The target was an NmrA-like domain-containing protein from the fungus Hericium alpestre. Its binding site combined an exposed strand edge, a largely hydrophobic helical face bordered by lysines, and neighbouring loops.

Target sequence: MLTLGLTIRWAELDVKSGEVSVGGDGNGLISFTAKADIGRYLAHVLTKVPPLKLDWRILRIEGERTSLNRILEQYTVKTGQKVNVTYRSKEELEAAVKANPYDLPSFLQLVFVRGEGVVGKPEEVDNKEFPGWNPKTVVEILAP

The starting design, an 85-residue minibinder: MSKIKLPDYFNPNHNEITIRVSKLDEDGGWKYKVEFPNVFLAEEIFEQLLEALEEDEDDYRVIKVFRLIEGDDFVIFELELKEKS

Here is the predicted structure of the unmutated complex.
């Protein structure tokens, strides 16, 4: 789903098309986790962590903490494909969401611009519950 | 069409997963309630969870799976795991 969902949710950010629109300066950090890696993490904690230590737990995990600019740079380096980027200001995004609350691309970009795409501070993530967890990067999913 | 509401569709805490645990009547069996705050994300992860459990079920097996939807914003999966005898 992250790979498919990333493509669909970023349909106006379809990297394979060669043209994307990015909110703000494109450097806002986002916590990305592939759906298969979430499944592996959950399977590990449900089977290897003592059950009473899981009771009432709230788990925050992330596969990669990165930005849209970083993803686009890595994609271009890996594939050799040129991607034309158009940047949308925070003010433009706010106006778009106000005019249409169902404008998902603008809403998601605004979330990223506001720094709300991370699951928490780095010290608050629970990746350590699975020491052998080796999640894929976004670019490994986009361009395997 | 109205299955996805924008404020509920994208939750910044979508990797925030809550677990509740209770013991089954049988020795070595446990019931897990795994709550996802994003219905759209939960369905896709559930399939991946089941696949991962099948790959690593040396010590446990899945006894029951039950899906419970409470409201528009989240899904709870109930899983019963039992140690292999």
């Amino acid at each position: 789903m992250l790979t498919l969902g990333l493509t669909i949710r970023w349909a106006e950010l379809d990297v394979k098309s060669g043209e994307v629109s990015v909110g703000g300066d494109g450097n806002g950090l986002i916590s990305f986790t592939a759906k298969a890696d979430i499944g592996r993490y959950l399977a590990h904690v449900l089977t290897k962590v003592p059950p009473l230590k899981l009771d009432w737990r709230i788990l925050r995990i992330e596969g990669e903490r990165t930005s849209l600019n970083r993803i686009l740079e890595q994609y271009t380096v890996k594939t050799g494909q040129k991607v034309n980027v158009t940047y949308r200001s925070k003010e433009e995004l706010e106006a778009a969401v106000k005019a249409n609350p169902y404008d998902l691309p603008s809403f998601l970009q605004l979330v990223f611009v506001r720094g709300e795409g991370v699951v928490g501070k780095p010290e608050e993530v629970d990746n350590k519950e699975f020491p052998g967890w080796n999640p894929k990067t976004v670019v490994e999913i986009l361009a395997p | 069409m109205s299955k996805i509401k924008l404020p509920d569709y994208f939750n910044p805490n979508h990797n925030e997963i809550t677990i509740r645990v209770s013991k089954l009547d049988e020795d070595g069996g446990w019931k897990y309630k795994v709550e996802f705050p994003n219905v759209f994300l939960a369905e896709e992860i559930f399939e991946q969870l089941l696949e991962a459990l099948e790959e690593d079920e040396d010590d446990y097996r899945v006894i029951k799976v039950f899906r419970l939807i409470e409201g528009d914003d989240f899904v709870i999966f109930e899983l019963e795991l039992k140690e292999k005898s």

All structures and changes in binding described here were predicted by computer; none was measured. The binder paired its first strand with the target's strand edge and laid its helix against the helical face. Each variant was built on the current lead, initially the starting design, and compared with it. Swapped residues always belong to the binder.

The first variant put aspartate in place of Glu16, which touched target Ile58 and formed a salt bridge with Arg60, and glycine in place of Arg20, which lay against target Trp56. Predicted affinity fell. Asp16 kept the bridge, but Gly20 lost Trp56. That loss, together with glycine's flexibility in a pairing strand, seemed the likelier cause.

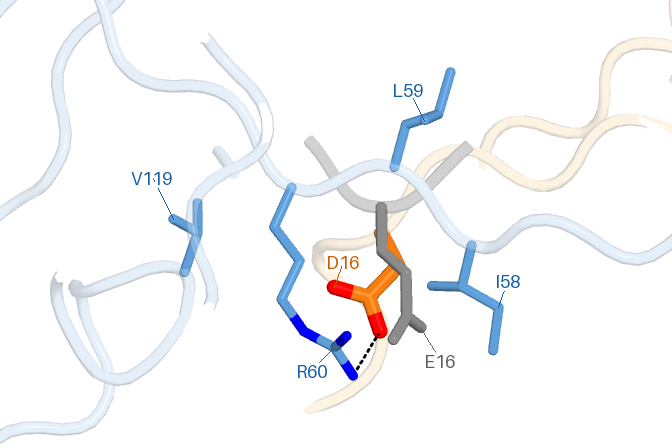
Aspartate in place of Glu16 near target Ile58 and Arg60, with the old side chain gray, the new one orange and target residues blue. The close-ups each come from a single predicted structure, whose polar contacts are dashed; only those that persist from model to model count as bonds in the text.

Next came threonine in place of His14, which had no steady contact, and tryptophan in place of Tyr32, which touched target Pro51 and hydrogen-bonded to the Leu46 backbone. This was a poorer predicted binder. Thr14 only brushed target Met1, and the binder shifted. Trp32 kept the packing but not the hydrogen bond, suggesting that tyrosine's hydroxyl mattered.

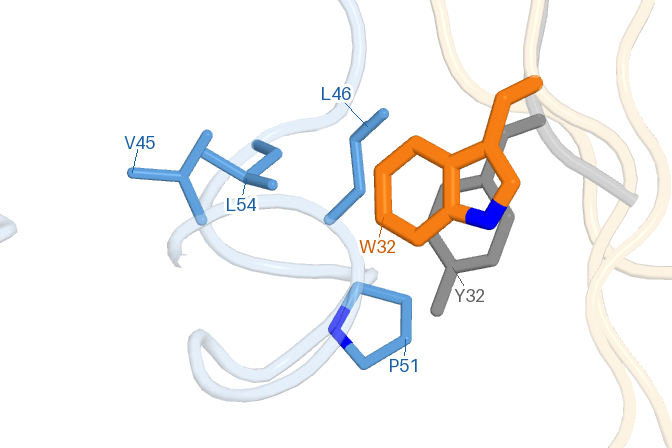
Tryptophan in place of Tyr32, beside target Leu46, Pro51 and Leu54.

Threonine in place of Arg20, the neighbour of target Trp56, was paired with isoleucine in place of Leu53, which rested on target Ala43. The calculation disfavored the pair. Ile53 kept Ala43 and added target Thr47, but the binder moved and Thr20 found no steady partner. Losing Trp56 was again a plausible cost.

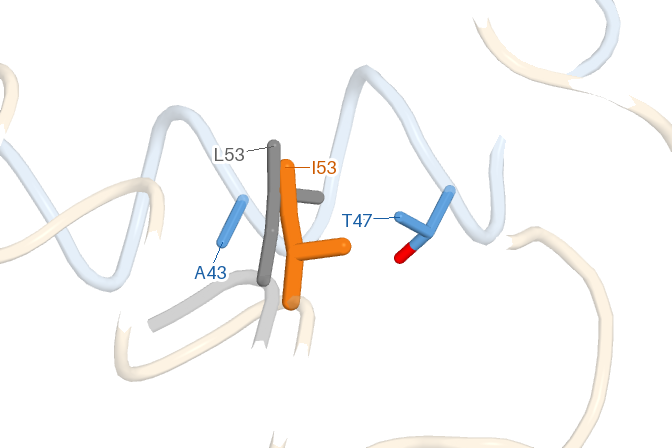
Isoleucine in place of Leu53, beside target Ala43 and Thr47.

In the binder's helix, tyrosine went in place of Glu44, which touched target Lys35, and phenylalanine in place of Leu53, over target Ala43. Predicted affinity fell sharply. The binder could not be placed reliably, so no contacts could explain the result, although the rings may have crowded the facing helices.

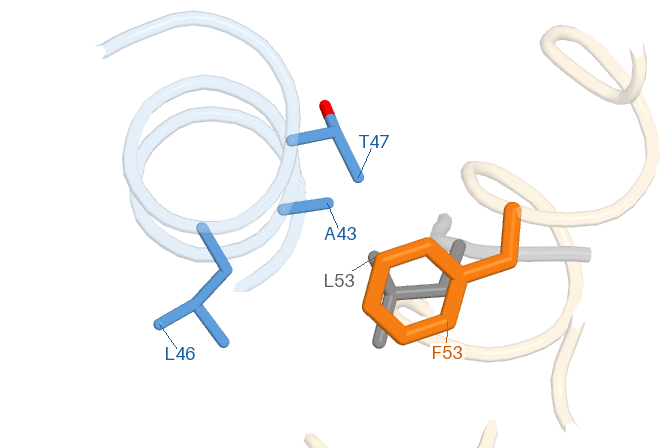
Phenylalanine in place of Leu53, with target Ala43, Leu46 and Thr47.

Another variant had proline in place of Leu6, a loop residue touching target Pro101 and Phe107, and tyrosine in place of Phe36, which met target Leu42. Predicted affinity rose, and this became the current lead. The contacts gave little explanation: Pro6 had no steady partner and Tyr36 only grazed target Thr3 and Ile38, though binder Ile45 gained target Lys35. Proline may have usefully stiffened the loop, but neither swap was tested alone.

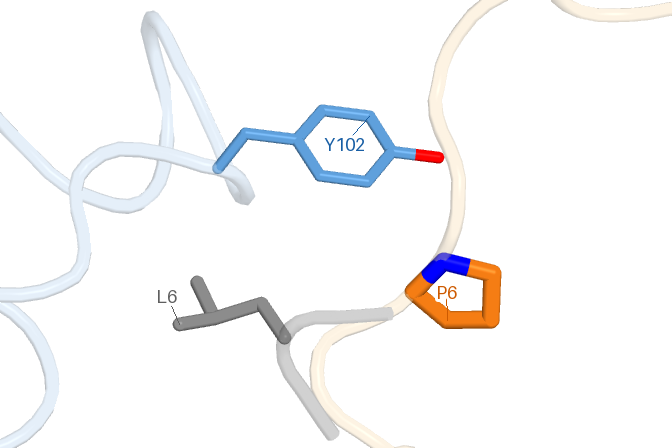
Proline in place of Leu6 near target Tyr102, with the old binder overlaid on the new pose.

Isoleucine in place of Glu16, the partner of target Arg60, came with histidine in place of Ile17, which touched target Leu42 and paired with the Leu59 backbone. The predicted effect was negative. His17 kept both contacts, whereas Ile16 lost the salt bridge. Either the missing charge or a polar ring against leucine could have been responsible.

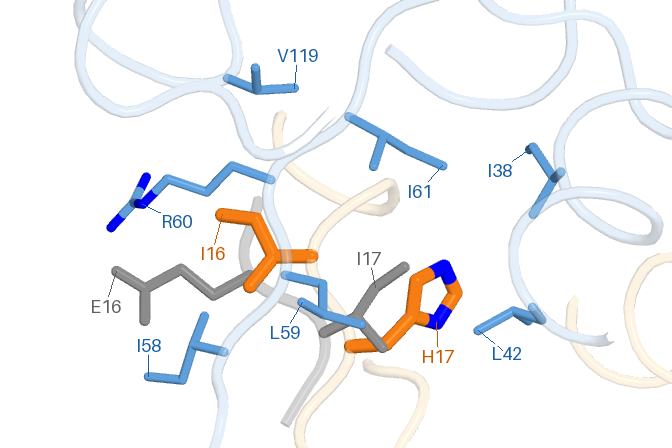
Histidine in place of Ile17 and isoleucine in place of Glu16, near target Leu42, Leu59 and Arg60.

Histidine then went in place of Ser22, which had no steady contact, and glutamate in place of Leu41, a loop residue against target Thr3 and Leu6. The calculation favored this variant, and both swaps joined Pro6 and Tyr36 in the current lead. His22 stayed out of the interface, while Glu41 hydrogen-bonded to target Thr3 and formed a salt bridge with Lys35. These polar partners probably explained the gain, perhaps helped by new packing of binder Ile17 on target Ile61 and binder Val34 on target Leu42.

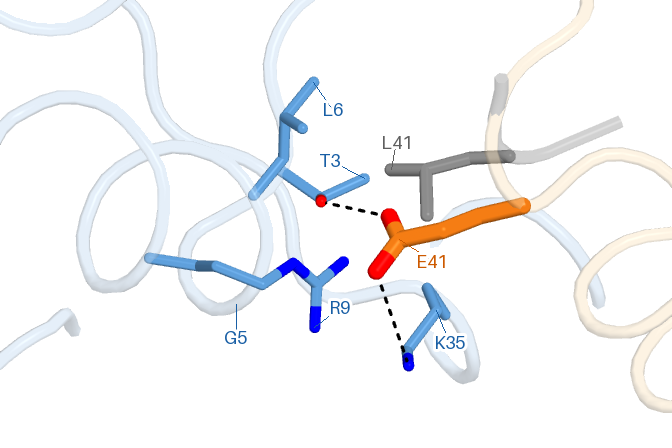
Glutamate in place of Leu41, among target Thr3, Leu6 and Lys35.

Binder Ile19 touched target Leu54 and made backbone hydrogen bonds with Trp56 and Arg57. Proline went in its place, with lysine in place of Gln48, which lay on target Lys35 and Ala36. The result was a much poorer predicted binder. Pro19 lost the bond to Arg57, as expected of a residue without an amide hydrogen. Lys48 kept its contacts but may have been repelled by target Lys35.

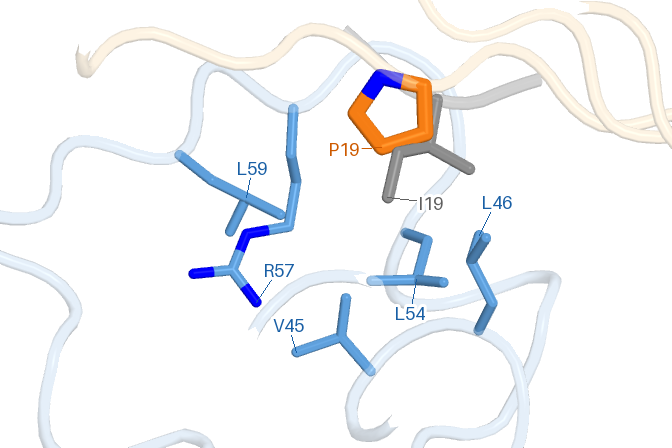
Proline in place of Ile19, near target Leu54, Arg57 and Leu59.

Histidine in place of Ile17, by now against target Leu42 and Ile61, was combined with lysine in place of Arg20, on target Trp56. The predicted effect was strongly negative. The binder shifted, His17 traded its packing and its backbone bond to target Leu59 for a contact with Met1, and Lys20 had no steady partner. The strand pairing appeared to have come partly undone.

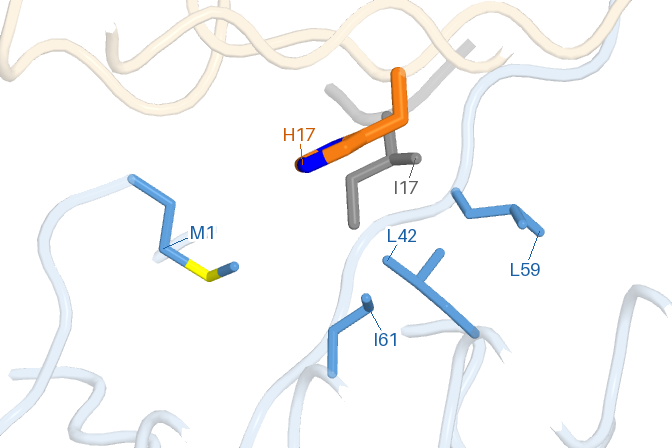
Histidine in place of Ile17, with target Met1, Leu42, Leu59 and Ile61.

The next swaps were threonine in place of Leu49, which nestled against target Leu42, Ala43 and Leu46, and tryptophan in place of Tyr60, on target Thr47. Predicted affinity fell steeply. Trp60 added a hydrogen bond to the Thr47 backbone, but Thr49 reached only Leu42. A short, polar side chain probably left this hydrophobic patch underfilled.

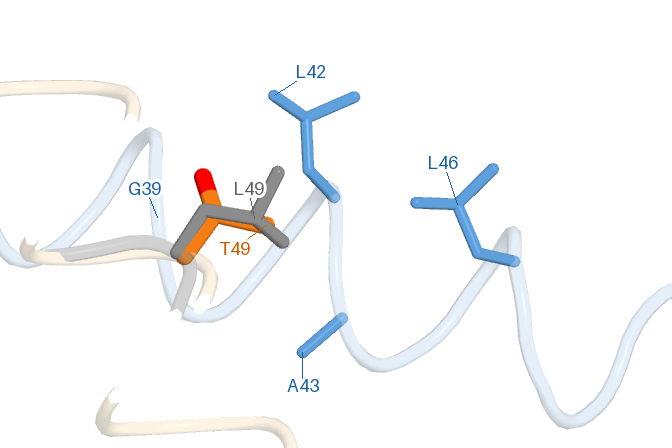
Threonine in place of Leu49, facing target Leu42, Ala43 and Leu46.

Proline in place of Ile19, which paired with target Trp56 and Arg57, was then tried with tryptophan in place of Tyr60, beside target Thr47. The calculation strongly disfavored this combination. Trp60 made its extra hydrogen bond, but the backbone bond to Arg57 was missing again, pointing to interrupted strand pairing.

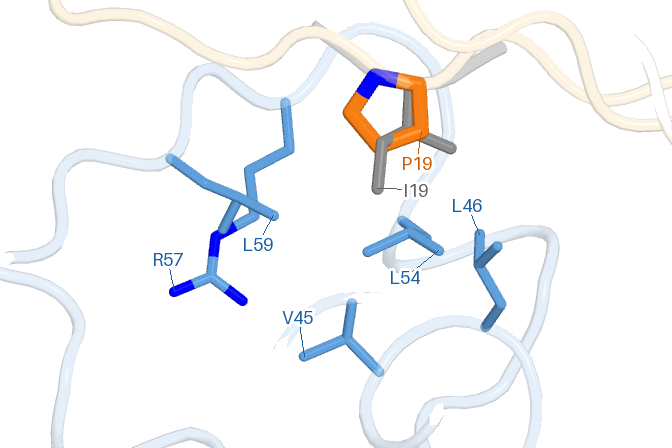
Proline in place of Ile19, beside target Leu54 and Arg57.

Isoleucine in place of Glu16, which bridged to target Arg60, accompanied threonine in place of Leu49, on the target's hydrophobic helical face. This was a far poorer predicted binder. Ile16 merely skimmed the target strand, and Thr49 lost target Ala43 and Leu46, so two separate parts of the interface seemed to suffer together.

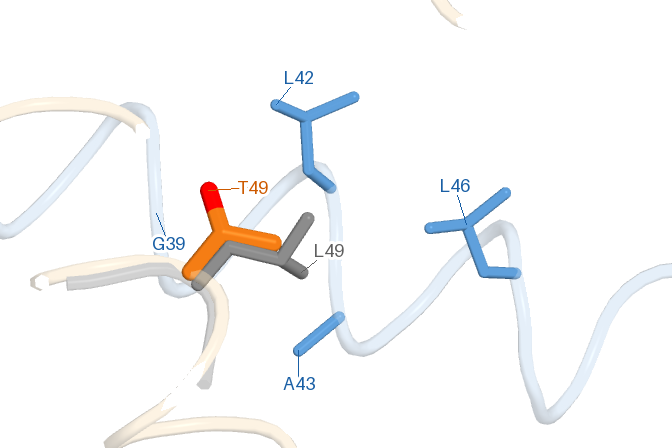
Threonine in place of Leu49, with target Gly39, Leu42, Ala43 and Leu46.

A further variant combined isoleucine in place of Glu16 with tryptophan in place of Tyr60, changing the partners of target Arg60 and Thr47, respectively. Predicted affinity fell. Ile16 touched target Arg60 and Val119 without a salt bridge, and Trp60 again bonded to the Thr47 backbone. That bond apparently could not make up for the lost charge pair, though tryptophan may have had costs of its own.

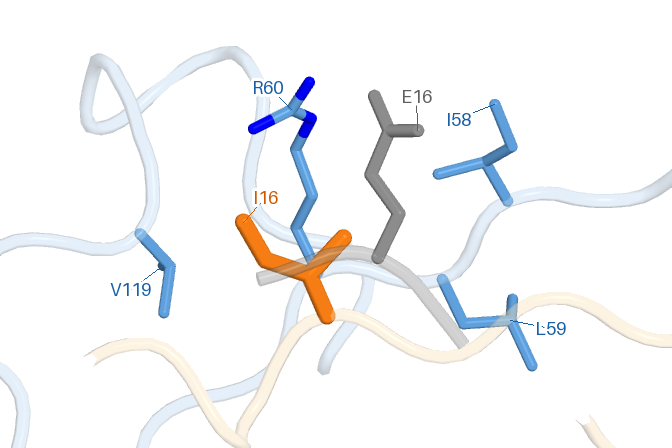
Isoleucine in place of Glu16, near target Ile58, Arg60 and Val119.

Alanine went in place of both Ser2, which had no steady contact, and Leu53, which covered target Ala43. The predicted effect was large and negative. Ala2 remained uninvolved, Ala53 scarcely reached Ala43, and binder Asp59 lost its salt bridge to target Lys48. Leucine's bulk probably helped seat this end of the helix.

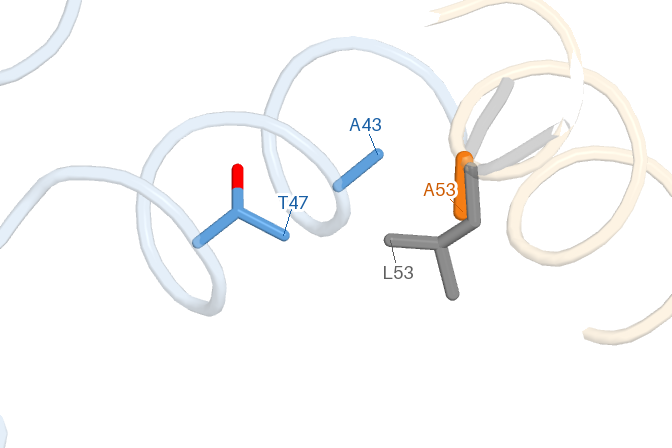
Alanine in place of Leu53, opposite target Ala43 and Thr47.

Histidine in place of Ile17, against target Leu42 and Ile61, was paired with glutamate in place of Asp56, which only brushed target Thr47. Predicted affinity fell markedly. Glu56 gained a salt bridge to target Lys48, but His17 left Leu42 for target Ser31, Phe32 and Thr33, and its backbone bond moved from target Leu59 to Ile61. Histidine seemed ill suited to isoleucine's hydrophobic seat.

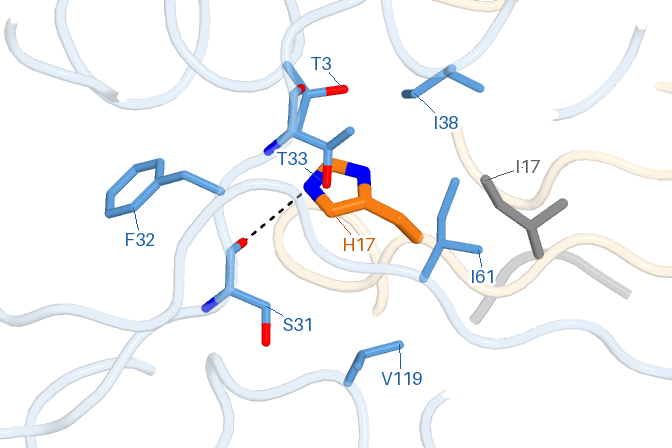
Histidine in place of Ile17 near target Ser31, Phe32, Thr33 and Ile61, with the old binder overlaid on the new pose.

Proline in place of Ile19, the backbone partner of target Trp56 and Arg57, came with valine in place of Leu24, a loop residue without steady contacts. The variant was heavily disfavored by the calculation. Val24 found no partner either, and Pro19 touched target Leu54 and Leu59 but lost both backbone bonds, the likely source of the penalty.

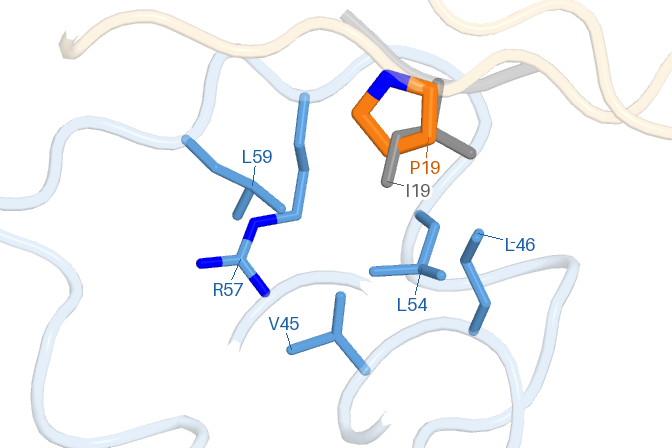
Proline in place of Ile19, with target Leu46, Leu54, Arg57 and Leu59.

Tryptophan went in place of Asn15, which touched target Val119, and alanine in place of Val65, which had no steady contact. Predicted affinity was essentially unchanged, and the current lead stayed. Ala65 remained uninvolved, while Trp15 added target Met1 and Leu2 and a hydrogen bond to the Glu116 backbone. These loop contacts may have been worth little, or were offset by the other swap.

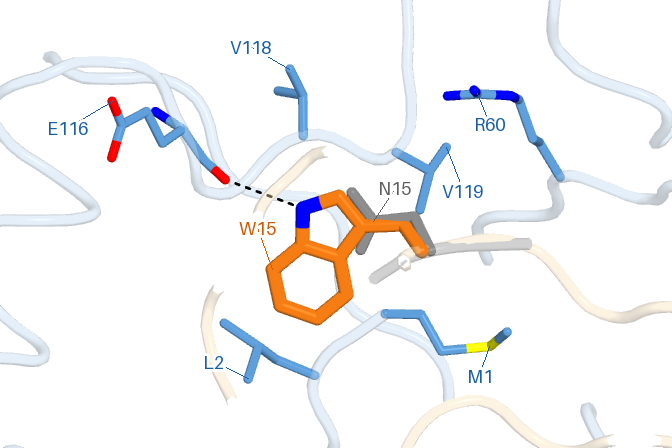
Tryptophan in place of Asn15, among target Met1, Leu2, Glu116 and Val119.

Serine in place of Pro6, which in the current lead touched target Phe107, was tried with valine in place of Ile19, on target Leu54. The predicted effect was about neutral, and neither swap was kept. Ser6 only grazed Phe107. Val19 lost Leu54 but retained its bonds to target Trp56 and Arg57, suggesting that the backbone mattered more here than the exact side chain.

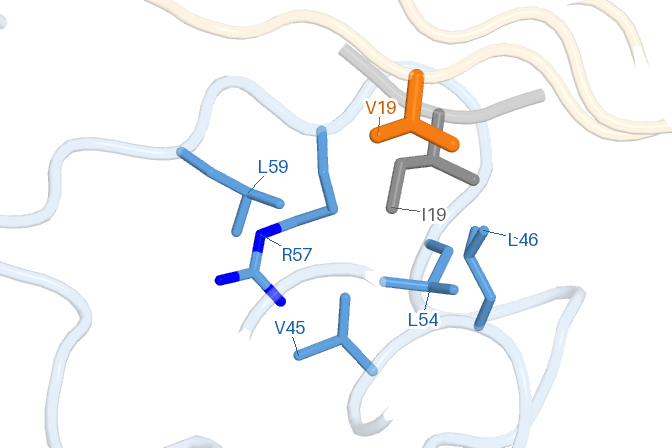
Valine in place of Ile19, near target Leu54, Arg57 and Leu59.

The best design overall carried proline in place of Leu6, histidine in place of Ser22, tyrosine in place of Phe36 and glutamate in place of Leu41. It was a far better predicted binder than the start, with a confidently modelled interface.

Its sequence: MSKIKPPDYFNPNHNEITIRVHKLDEDGGWKYKVEYPNVFEAEEIFEQLLEALEEDEDDYRVIKVFRLIEGDDFVIFELELKEKS

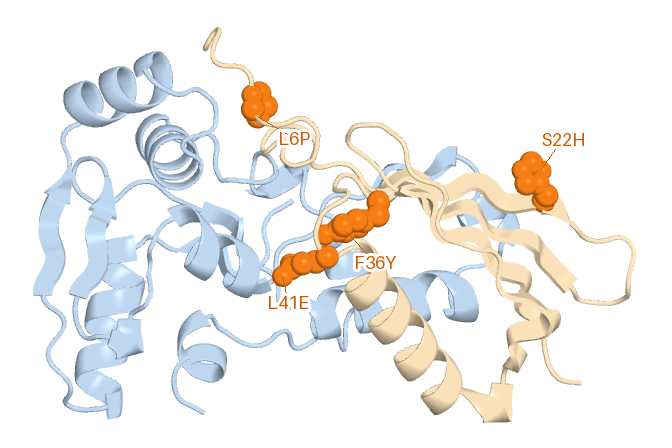
The final complex, with the target pale blue, the binder pale orange and side chains that differ from the start as orange spheres.

Against this target, the predictions favored an unbroken strand pairing through binder positions 17 and 19, with hydrophobic isoleucine at 17 and isoleucine or valine at 19. Alongside it, they favored leucines at 49 and 53 to cover the patch formed by target Leu42, Ala43 and Leu46. Around that core, the preferred residues were acids at binder positions 16 and 41, facing target Arg60 and Lys35, arginine at 20 against target Trp56, and tyrosine at 32 bonded to the target backbone.

Because the swaps came in pairs, these assignments remained inferences. The calculation consistently disfavored variants with proline at 19, histidine at 17, isoleucine at 16 or threonine at 49, as well as those with a smaller, β-branched or aromatic residue at 53. Extra contacts at the rim did not restore predicted affinity once the strand pairing or the hydrophobic packing had been disturbed.